# Designing a minibinder against glutathione transferase

The target is a glutathione transferase, from an enzyme family known for attaching glutathione to reactive compounds. Its site combines helical surfaces, rich in aromatic side chains, with neighboring loops.

Target sequence: MTASLKLISHKLCPYVQRAVIALKEKGVPFERIDIDLASKPEWFLKLSPLGKVPVLVVTNDRGEVALFESNVICEYIEETQGGAKLHPADPLKRAEHRAWMEFGSAILGDLWGLETTTDPATFDSKRQALVSKFARVEAALGAGPFFSGAQFSLVDAVFAPIFRYFDLFDELTEHGIFRDVPKVSAWRADLAKRPSVRSAVGADYPQLLRAFLVRHDAHLLKLAA

Starting binder, 63 residues: RAEEMERVFGKYEFSDKELEEKFRKESEEAAEIEDDEEYERRKKELDEEMNQAEKVQMFGMRR

In silico complex, binder last:
Amino acid sequence: MTASLKLISHKLCPYVQRAVIALKEKGVPFERIDIDLASKPEWFLKLSPLGKVPVLVVTNDRGEVALFESNVICEYIEETQGGAKLHPADPLKRAEHRAWMEFGSAILGDLWGLETTTDPATFDSKRQALVSKFARVEAALGAGPFFSGAQFSLVDAVFAPIFRYFDLFDELTEHGIFRDVPKVSAWRADLAKRPSVRSAVGADYPQLLRAFLVRHDAHLLKLAA
Amino acid sequence: RAEEMERVFGKYEFSDKELEEKFRKESEEAAEIEDDEEYERRKKELDEEMNQAEKVQMFGMRR
């Protein structure tokens, strides 16, 4: 009996995008349900008492399981669904890919600070932290087009949502974050072409991200003036 | 001070109404601080706490 998959989502959440990209790369049908994280519905809180997205709801004839943590959800998809393999077969290489997936989460932490701060010094501190982290990514990248060569992997699914932020940020300012990382820049460009990445968000994503920056009175917007 | 703390508080959205009321009250109390250095320290502290709370609420991120 084939399990049904429901992904509880938010339109701006980069962690949700990881799961969407993985599902699309595997060719897996799923239902996407967007919620308002500032006004979480009661049915969601019963399903996920911690109130976080993404949540993958797996339903079969034995019942329903709510799986949380975006990287855990991606691993479940990789382990249980057919289609293209998104991890290398070698266990040491696979462990290294998982480490880079966690590194992507650390980058998202710096991005939260960069995009929400009103303070120029905090902005520059987060910008410098991102420069440093992308330098480490640059040293790890090979010839491309993807993180580990020709085959799309979960590391790519993790990093594509990170790069999507910069589609807007590049329009706002010359932040310099990618100045000295040509392999990262090439990787970003290659990921932007991937159908799973392009379709992971709706057409309203840039408008919603800009509204988020406006609400936070972000320093990033003041640089655009 | 009251206008400034209202703007700081207004940057954030909280789904937990008890948490929202807690931060509202703390913001109002901070606006009553007379010492300039203490006020600036408390304002920064509250802004950081509210920022982190929204981060956790929206994305479940811890840093």
């Amino acid at each position: 009996m084939t399990a049904s998959l429901k992904l509880i989502s938010h339109k701006l959440c980069p962690y949700v995008q990881r799961a969407v990209i993985a599902l699309k790369e595997k060719g897996v049908p799923f239902e996407r349900i967007d919620i308002d994280l500032a006004s979480k519905p009661e049915w969601f809180l019963k399903l996920s008492p911690l109130g976080k997205v993404p949540v993958l709801v797996v339903t079969n004839d034995r019942g329903e399981v709510a799986l949380f943590e975006s990287n855990v959800i991606c691993e479940y998809i990789e382990e249980t669904q057919g289609g293209a393999k998104l991890h290398p077969a070698d266990p040491l290489k696979r462990a290294e890919h998982r480490a880079w997936m966690e590194f992507g989460s650390a980058i998202l932490g710096d991005l939260w600070g960069l995009e929400t701060t009103t303070d120029p010094a905090t902005f520059d501190s987060k910008r410098q932290a991102l420069v440093s982290k992308f330098a480490r990514v640059e040293a790890a990248l090979g010839a491309g087009p993807f993180f580990s060569g020709a085959q799309f992997s979960l590391v790519d699914a993790v990093f594509a949502p990170i790069f999507r932020y910069f589609d807007l940020f590049d329009e706002l300012t010359e932040h310099g974050i990618f100045r000295d990382v040509p392999k990262v820049s090439a990787w970003r460009a290659d990921l932007a072409k991937r159908p799973s990445v392009r379709s992971a968000v709706g057409a309203d994503y840039p408008q919603l991200l800009r509204a988020f920056l406006v609400r936070h009175d972000a320093h990033l917007l003041k640089l655009a003036a | 001070r009251a206008e400034e703390m209202e703007r700081v508080f207004g940057k954030y959205e909280f789904s937990d109404k008890e948490l929202e009321e807690k931060f509202r009250k703390e913001s109002e109390e901070a606006a009553e601080i007379e010492d300039d250095e203490e006020y600036e320290r408390r304002k920064k502290e509250l802004d950081e706490e509210m920022n982190q709370a929204e981060k956790v609420q929206m994305f479940g991120m811890r840093r």

All structures and binding outcomes here are computed from modelled interfaces, not measured. Each candidate is made from, and compared with, the best design so far, called the parent. Residues belong to the binder unless marked as the target's.

## Candidate 1

Problem: How is predicted binding affected by F14E/Q57F/F59Y?

Solution: Very negatively, with no reliable pose. In the parent, loop residue F14 grazes target A38. On helix 3, Q57 makes a backbone hydrogen bond to target K40, and F59 rests against target C13, P14, Y15 and W112. The new charge, ring and hydroxyl arrive together, so none can be singled out.

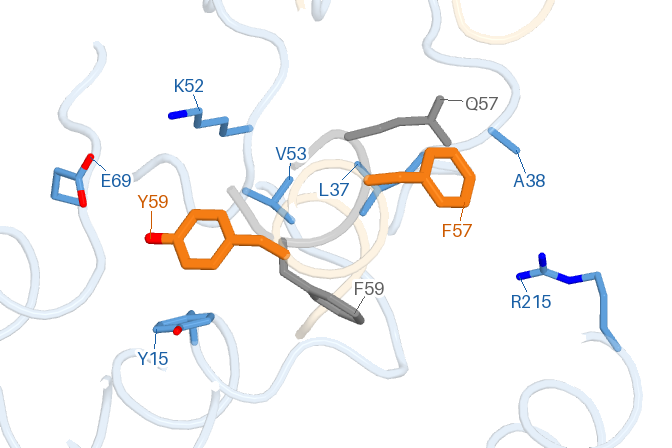
F59Y and Q57F overlaid on the parent's pose near target Y15, L37 and K52, with old side chains gray, new ones orange and target residues blue. Each close-up shows one of several predicted models, with close polar atoms joined by dashes; only those that persist from model to model count as bonds in the text.

## Candidate 2

Problem: Is predicted binding better after K11Y/E54T/R63N?

Solution: No, it is far worse, and the pose is uncertain. K11, on helix 1, lies against target T118 and H216, while terminal R63 has no steady partner. E54, on helix 3, touches target W112, forms a salt bridge with target R215 and hydrogen-bonds to target H216. Short, neutral threonine cannot replace that charge pairing, a plausible cost.

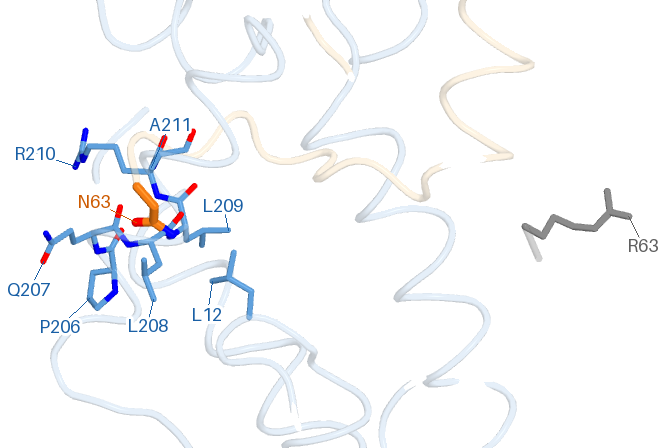
R63N overlaid on the parent's pose near target L12 and P206 through A211.

## Candidate 3

Problem: Where does N51Y stand against the parent in predicted binding?

Solution: Far behind, without a dependable pose. N51, on helix 3, nestles against target W112 and hydrogen-bonds to it and to target T116. Tyrosine probably is too large to reproduce this close polar fit.

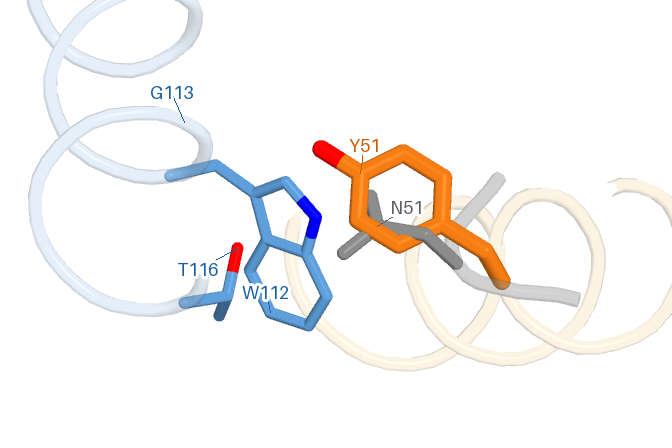
N51Y beside target W112, G113 and T116.

## Candidate 4

Problem: How does E13V/K55M/Q57E affect modelled binding?

Solution: It hardly does, and the parent stays. Loop residue V13 still touches target A38 and R215 but loses the salt bridge to the latter. On helix 3, M55 meets target W112 as lysine does. E57 loses the backbone hydrogen bond and only brushes target K40 and G51. Both lost bonds seem dispensable, unless the changes offset one another.

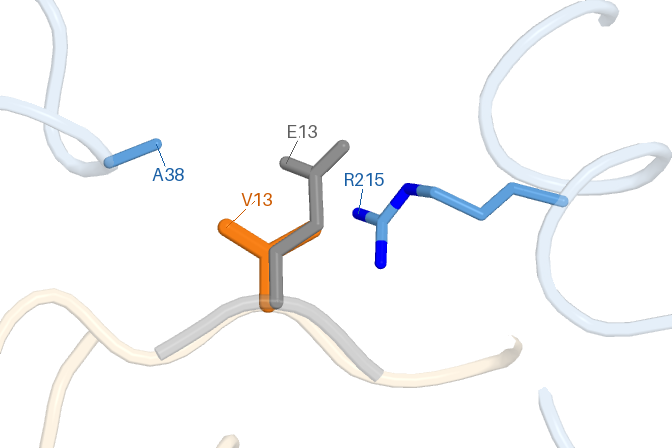
E13V beside target A38 and R215.

## Candidate 5

Problem: Is binding expected to improve after K55Q/M58Y/F59I?

Solution: No, it is worse. All three sit on helix 3. Q55 stays on target W112, while position 58 keeps target L37 but trades target F212 for H10 and W112. I59 retains only target Y15, suggesting that a smaller, branched side chain underfills the space phenylalanine occupies.

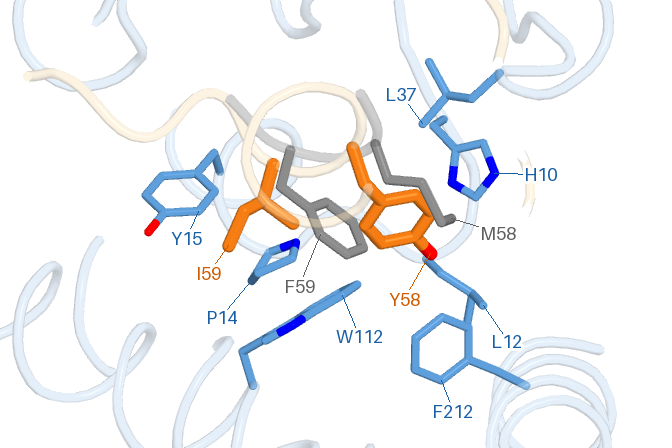
M58Y and F59I among target H10, P14, Y15, L37, W112 and F212.

## Candidate 6

Problem: Where does R7M/E54L/F59L place in predicted binding?

Solution: Far behind the parent, with no trustworthy pose. R7, on helix 1, has no steady target contact. The leucines remove E54's polar bonding group and F59's ring, and either loss could matter.

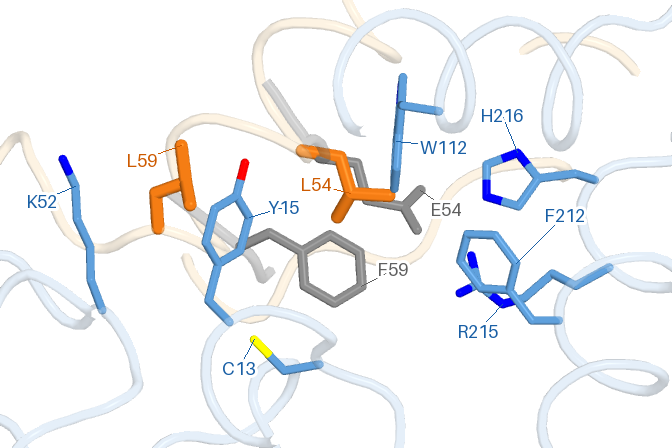
F59L and E54L overlaid on the parent's pose near target C13, Y15, W112, R215 and H216.

## Candidate 7

Problem: What does K11Q/Q57Y/G60Q do to computed binding?

Solution: It harms it badly, leaving the pose unresolved. Position 11 loses its charge beside target H216, and position 57 gains a ring near target K40. Loop residue G60 only skims target K52, but replacing glycine may restrict the backbone after helix 3. The cause remains open.

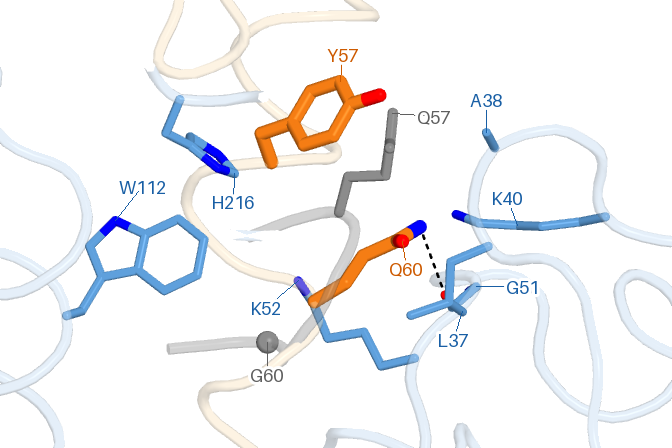
G60Q and Q57Y near target L37, A38, K40, G51 and K52.

## Candidate 8

Problem: Is modelled binding better after Y39F?

Solution: Not better; essentially unchanged, so the parent stays. This helix 3 position has no steady target contact with or without the hydroxyl.

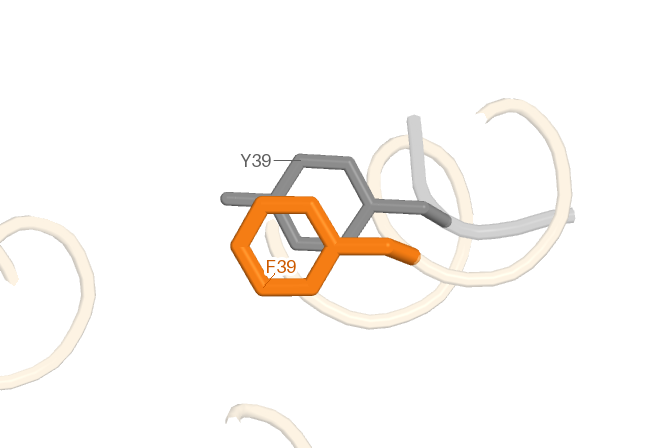
Y39F, with no target residue close enough to draw.

## Candidate 9

Problem: How does Y12L/S15K/E54A compare with the parent in predicted binding?

Solution: It falls far behind, and no clear pose emerges. In the parent's first loop, Y12 leans on target H216 and S15 on target A38. Shrinking both Y12 and E54 may strip support from that histidine, and alanine cannot pair with target R215.

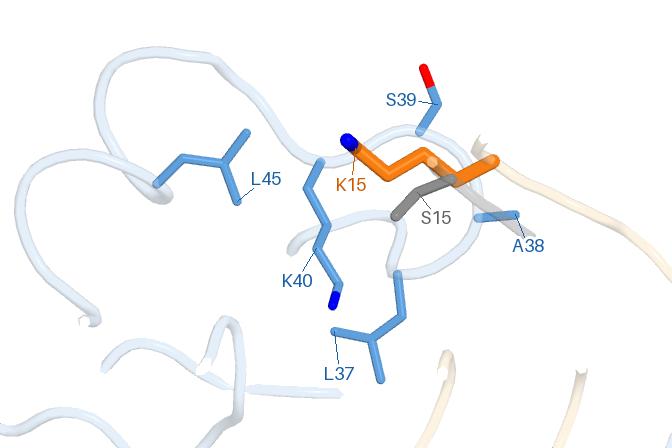
S15K near target L37, A38, S39, K40 and L45.

## Candidate 10

Problem: How is expected binding affected by S15K/F59Y/R63K?

Solution: Negatively. K15 spreads from target A38 onto L37 and S39, and K63 grazes target Y15 and E69. Y59 loses target C13 but hydrogen-bonds to target Y165. V56 and M61 also pick up target K52 and F68, respectively. The added contacts do not explain the decline, though burying a hydroxyl can cost more than its bond repays.

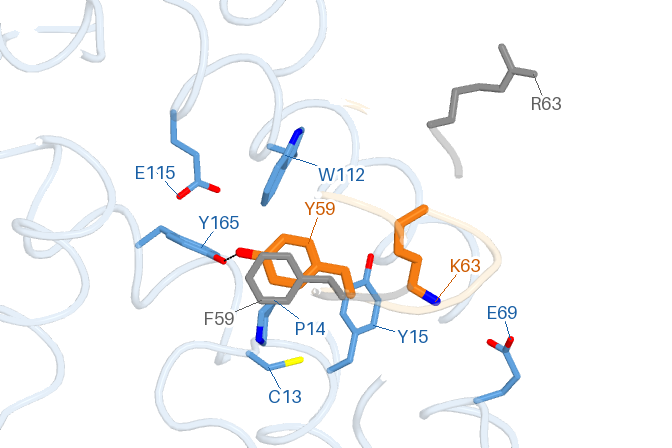
F59Y and R63K near target C13, P14, Y15, E69, W112 and Y165.

## Candidate 11

Problem: Is predicted binding stronger after E54Y/K55I/R63M?

Solution: No, it is far weaker, with no settled pose. Tyrosine replaces the acid facing target R215, branched isoleucine replaces the lysine against target W112, and the tail loses a charge. Position 54 is again a suspect, though not isolated.

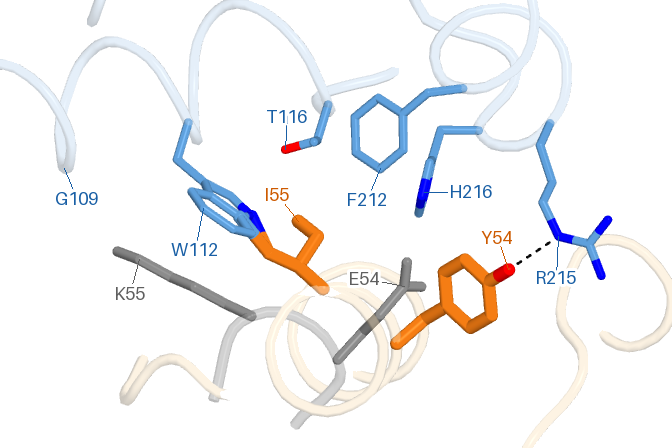
E54Y and K55I near target W112, T116, F212, R215 and H216.

## Candidate 12

Problem: Where does N51W stand in computed binding?

Solution: Far behind the parent, lacking a credible pose. Like tyrosine, tryptophan puts a large ring where a small amide bonds to target W112 and T116. Crowding and lost hydrogen bonds could explain both results.

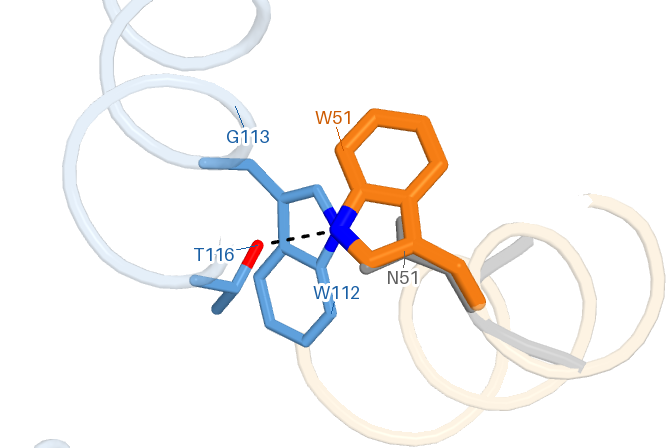
N51W beside target W112, G113 and T116.

## Candidate 13

Problem: How is modelled binding affected by E13K/V56H/F59W?

Solution: Positively, and this becomes the parent. W59 keeps target C13, P14, Y15 and W112, perhaps filling that hydrophobic space more fully. H56, on helix 3, brushes target K52, where valine has no steady contact. Q57 gains a hydrogen bond to the backbone of target L37. K13 still touches target A38 and R215, although like charges now replace the salt bridge. The credit belongs to the set.

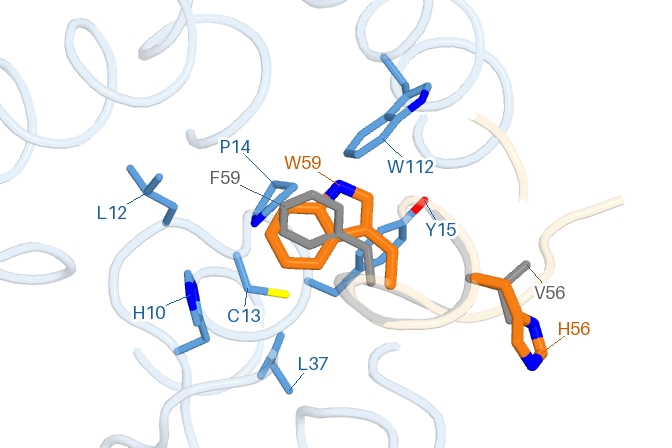
F59W and V56H with target H10, L12, C13, P14, Y15, L37 and W112.

## Candidate 14

Problem: Is predicted binding better after K11R/K25R/K55A?

Solution: Better, yes, and all three carry forward. R11 keeps target T118, H216 and the backbone hydrogen bond to target R215, and also reaches target D217, whose charge suits arginine. R25, on helix 2, stays off the interface, and small A55 still touches target W112. W59 adds target H10 and M61 adds target L108 and G109, while Q57 loses its bond to target L37. No mutation's share is isolated.

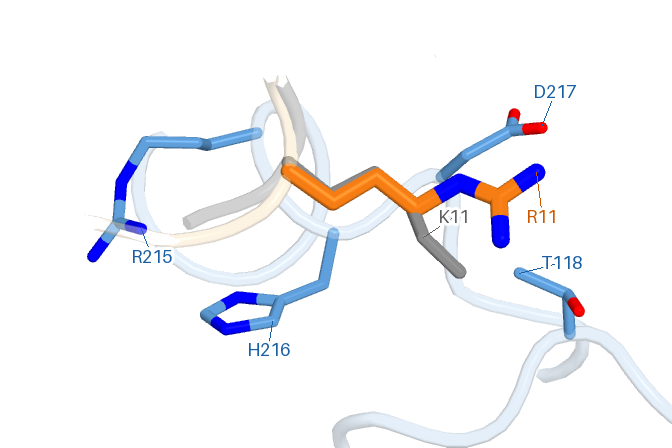
K11R with target T118, R215, H216 and D217.

## Candidate 15

Problem: Where does M61L stand against the parent in expected binding?

Solution: Ahead, so it becomes the parent. In the tail loop, M61 touches target Y15, L108, G109 and W112, whereas leucine keeps only W112. Q57 regains its bond to target L37, and N51 stops packing against target W112 but keeps its hydrogen bonds. Leucine may let the neighboring helix seat better, though the contacts give no clear explanation.

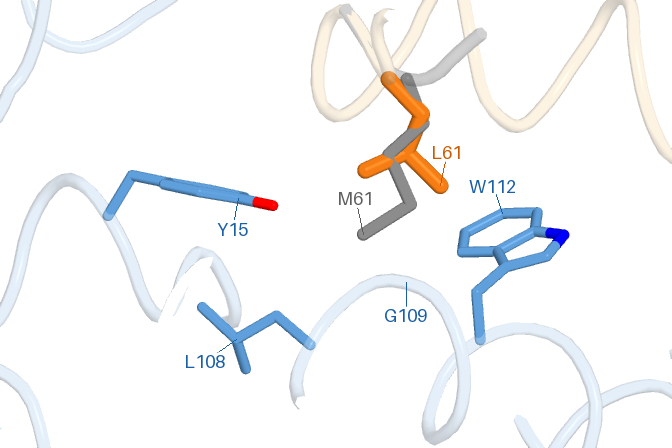
M61L near target Y15, L108, G109 and W112.

## Candidate 16

Problem: How does R11H/E54D/M58F affect predicted binding?

Solution: Very negatively, and the pose becomes unreliable. Histidine is poorly suited to the salt bridge R11 now makes with target D217. Aspartate keeps E54's charge but may fall short of target R215 and H216. A rigid ring replaces flexible M58 against target W112 and F212. Any of these could contribute.

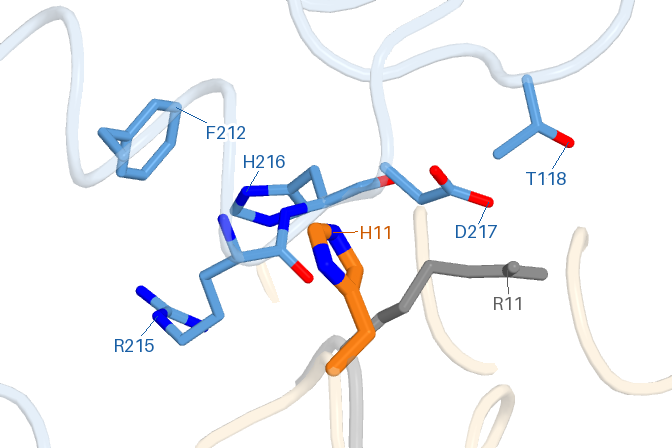
R11H overlaid on the parent's pose near target T118, F212, R215, H216 and D217.

## Candidate 17

Problem: Is computed binding better after A30I?

Solution: No, it is worse. Neither side chain at this helix 2 position has a steady target contact, yet M58 shifts from target F212 to L37, and N51 resumes packing against target W112. The added bulk may disturb the binder's own helix packing.

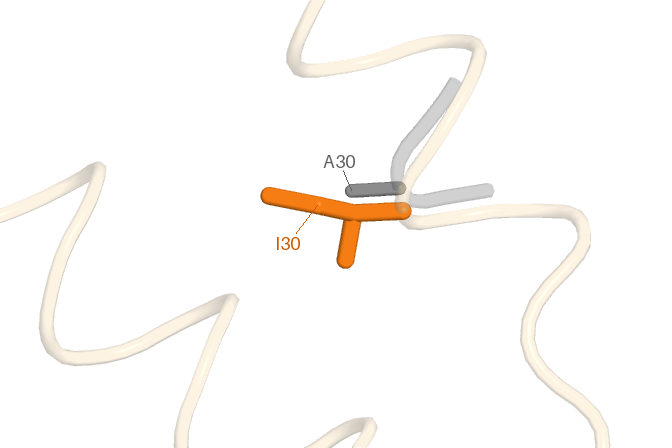
A30I, with no target residue close enough to draw.

## What the target wants

The best design is candidate 15, carrying K11R/E13K/K25R/K55A/V56H/F59W/M61L. It is predicted to bind far better than the start, with a confidently modelled interface.

Final sequence: RAEEMERVFGRYKFSDKELEEKFRRESEEAAEIEDDEEYERRKKELDEEMNQAEAHQMWGLRR

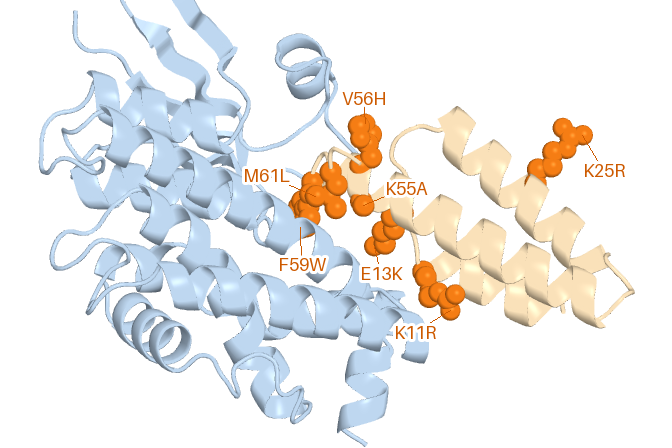
The final complex, with the target pale blue, the binder pale orange and side chains that differ from the start as orange spheres.

The predictions favor a large aromatic at position 59, where tryptophan lies among target H10, L12, C13, P14, Y15, L37 and W112. Around target W112, they favor compact or flexible nonpolar partners: A55, M58 and L61. Of these three, only L61 is tested alone.

They also favor precise polar contacts: N51 with target W112 and T116, E54 with target R215 and H216, and R11 with target D217. Y12 supports target H216, and Q57 bonds to the target loop at L37 and K40. Position 13 does not appear to need an acid.

The predictions argue against large rings at 51 and isoleucine at 30. Replacing E54 or shrinking position 59 also looks risky: every such candidate fares worse, though always alongside other mutations.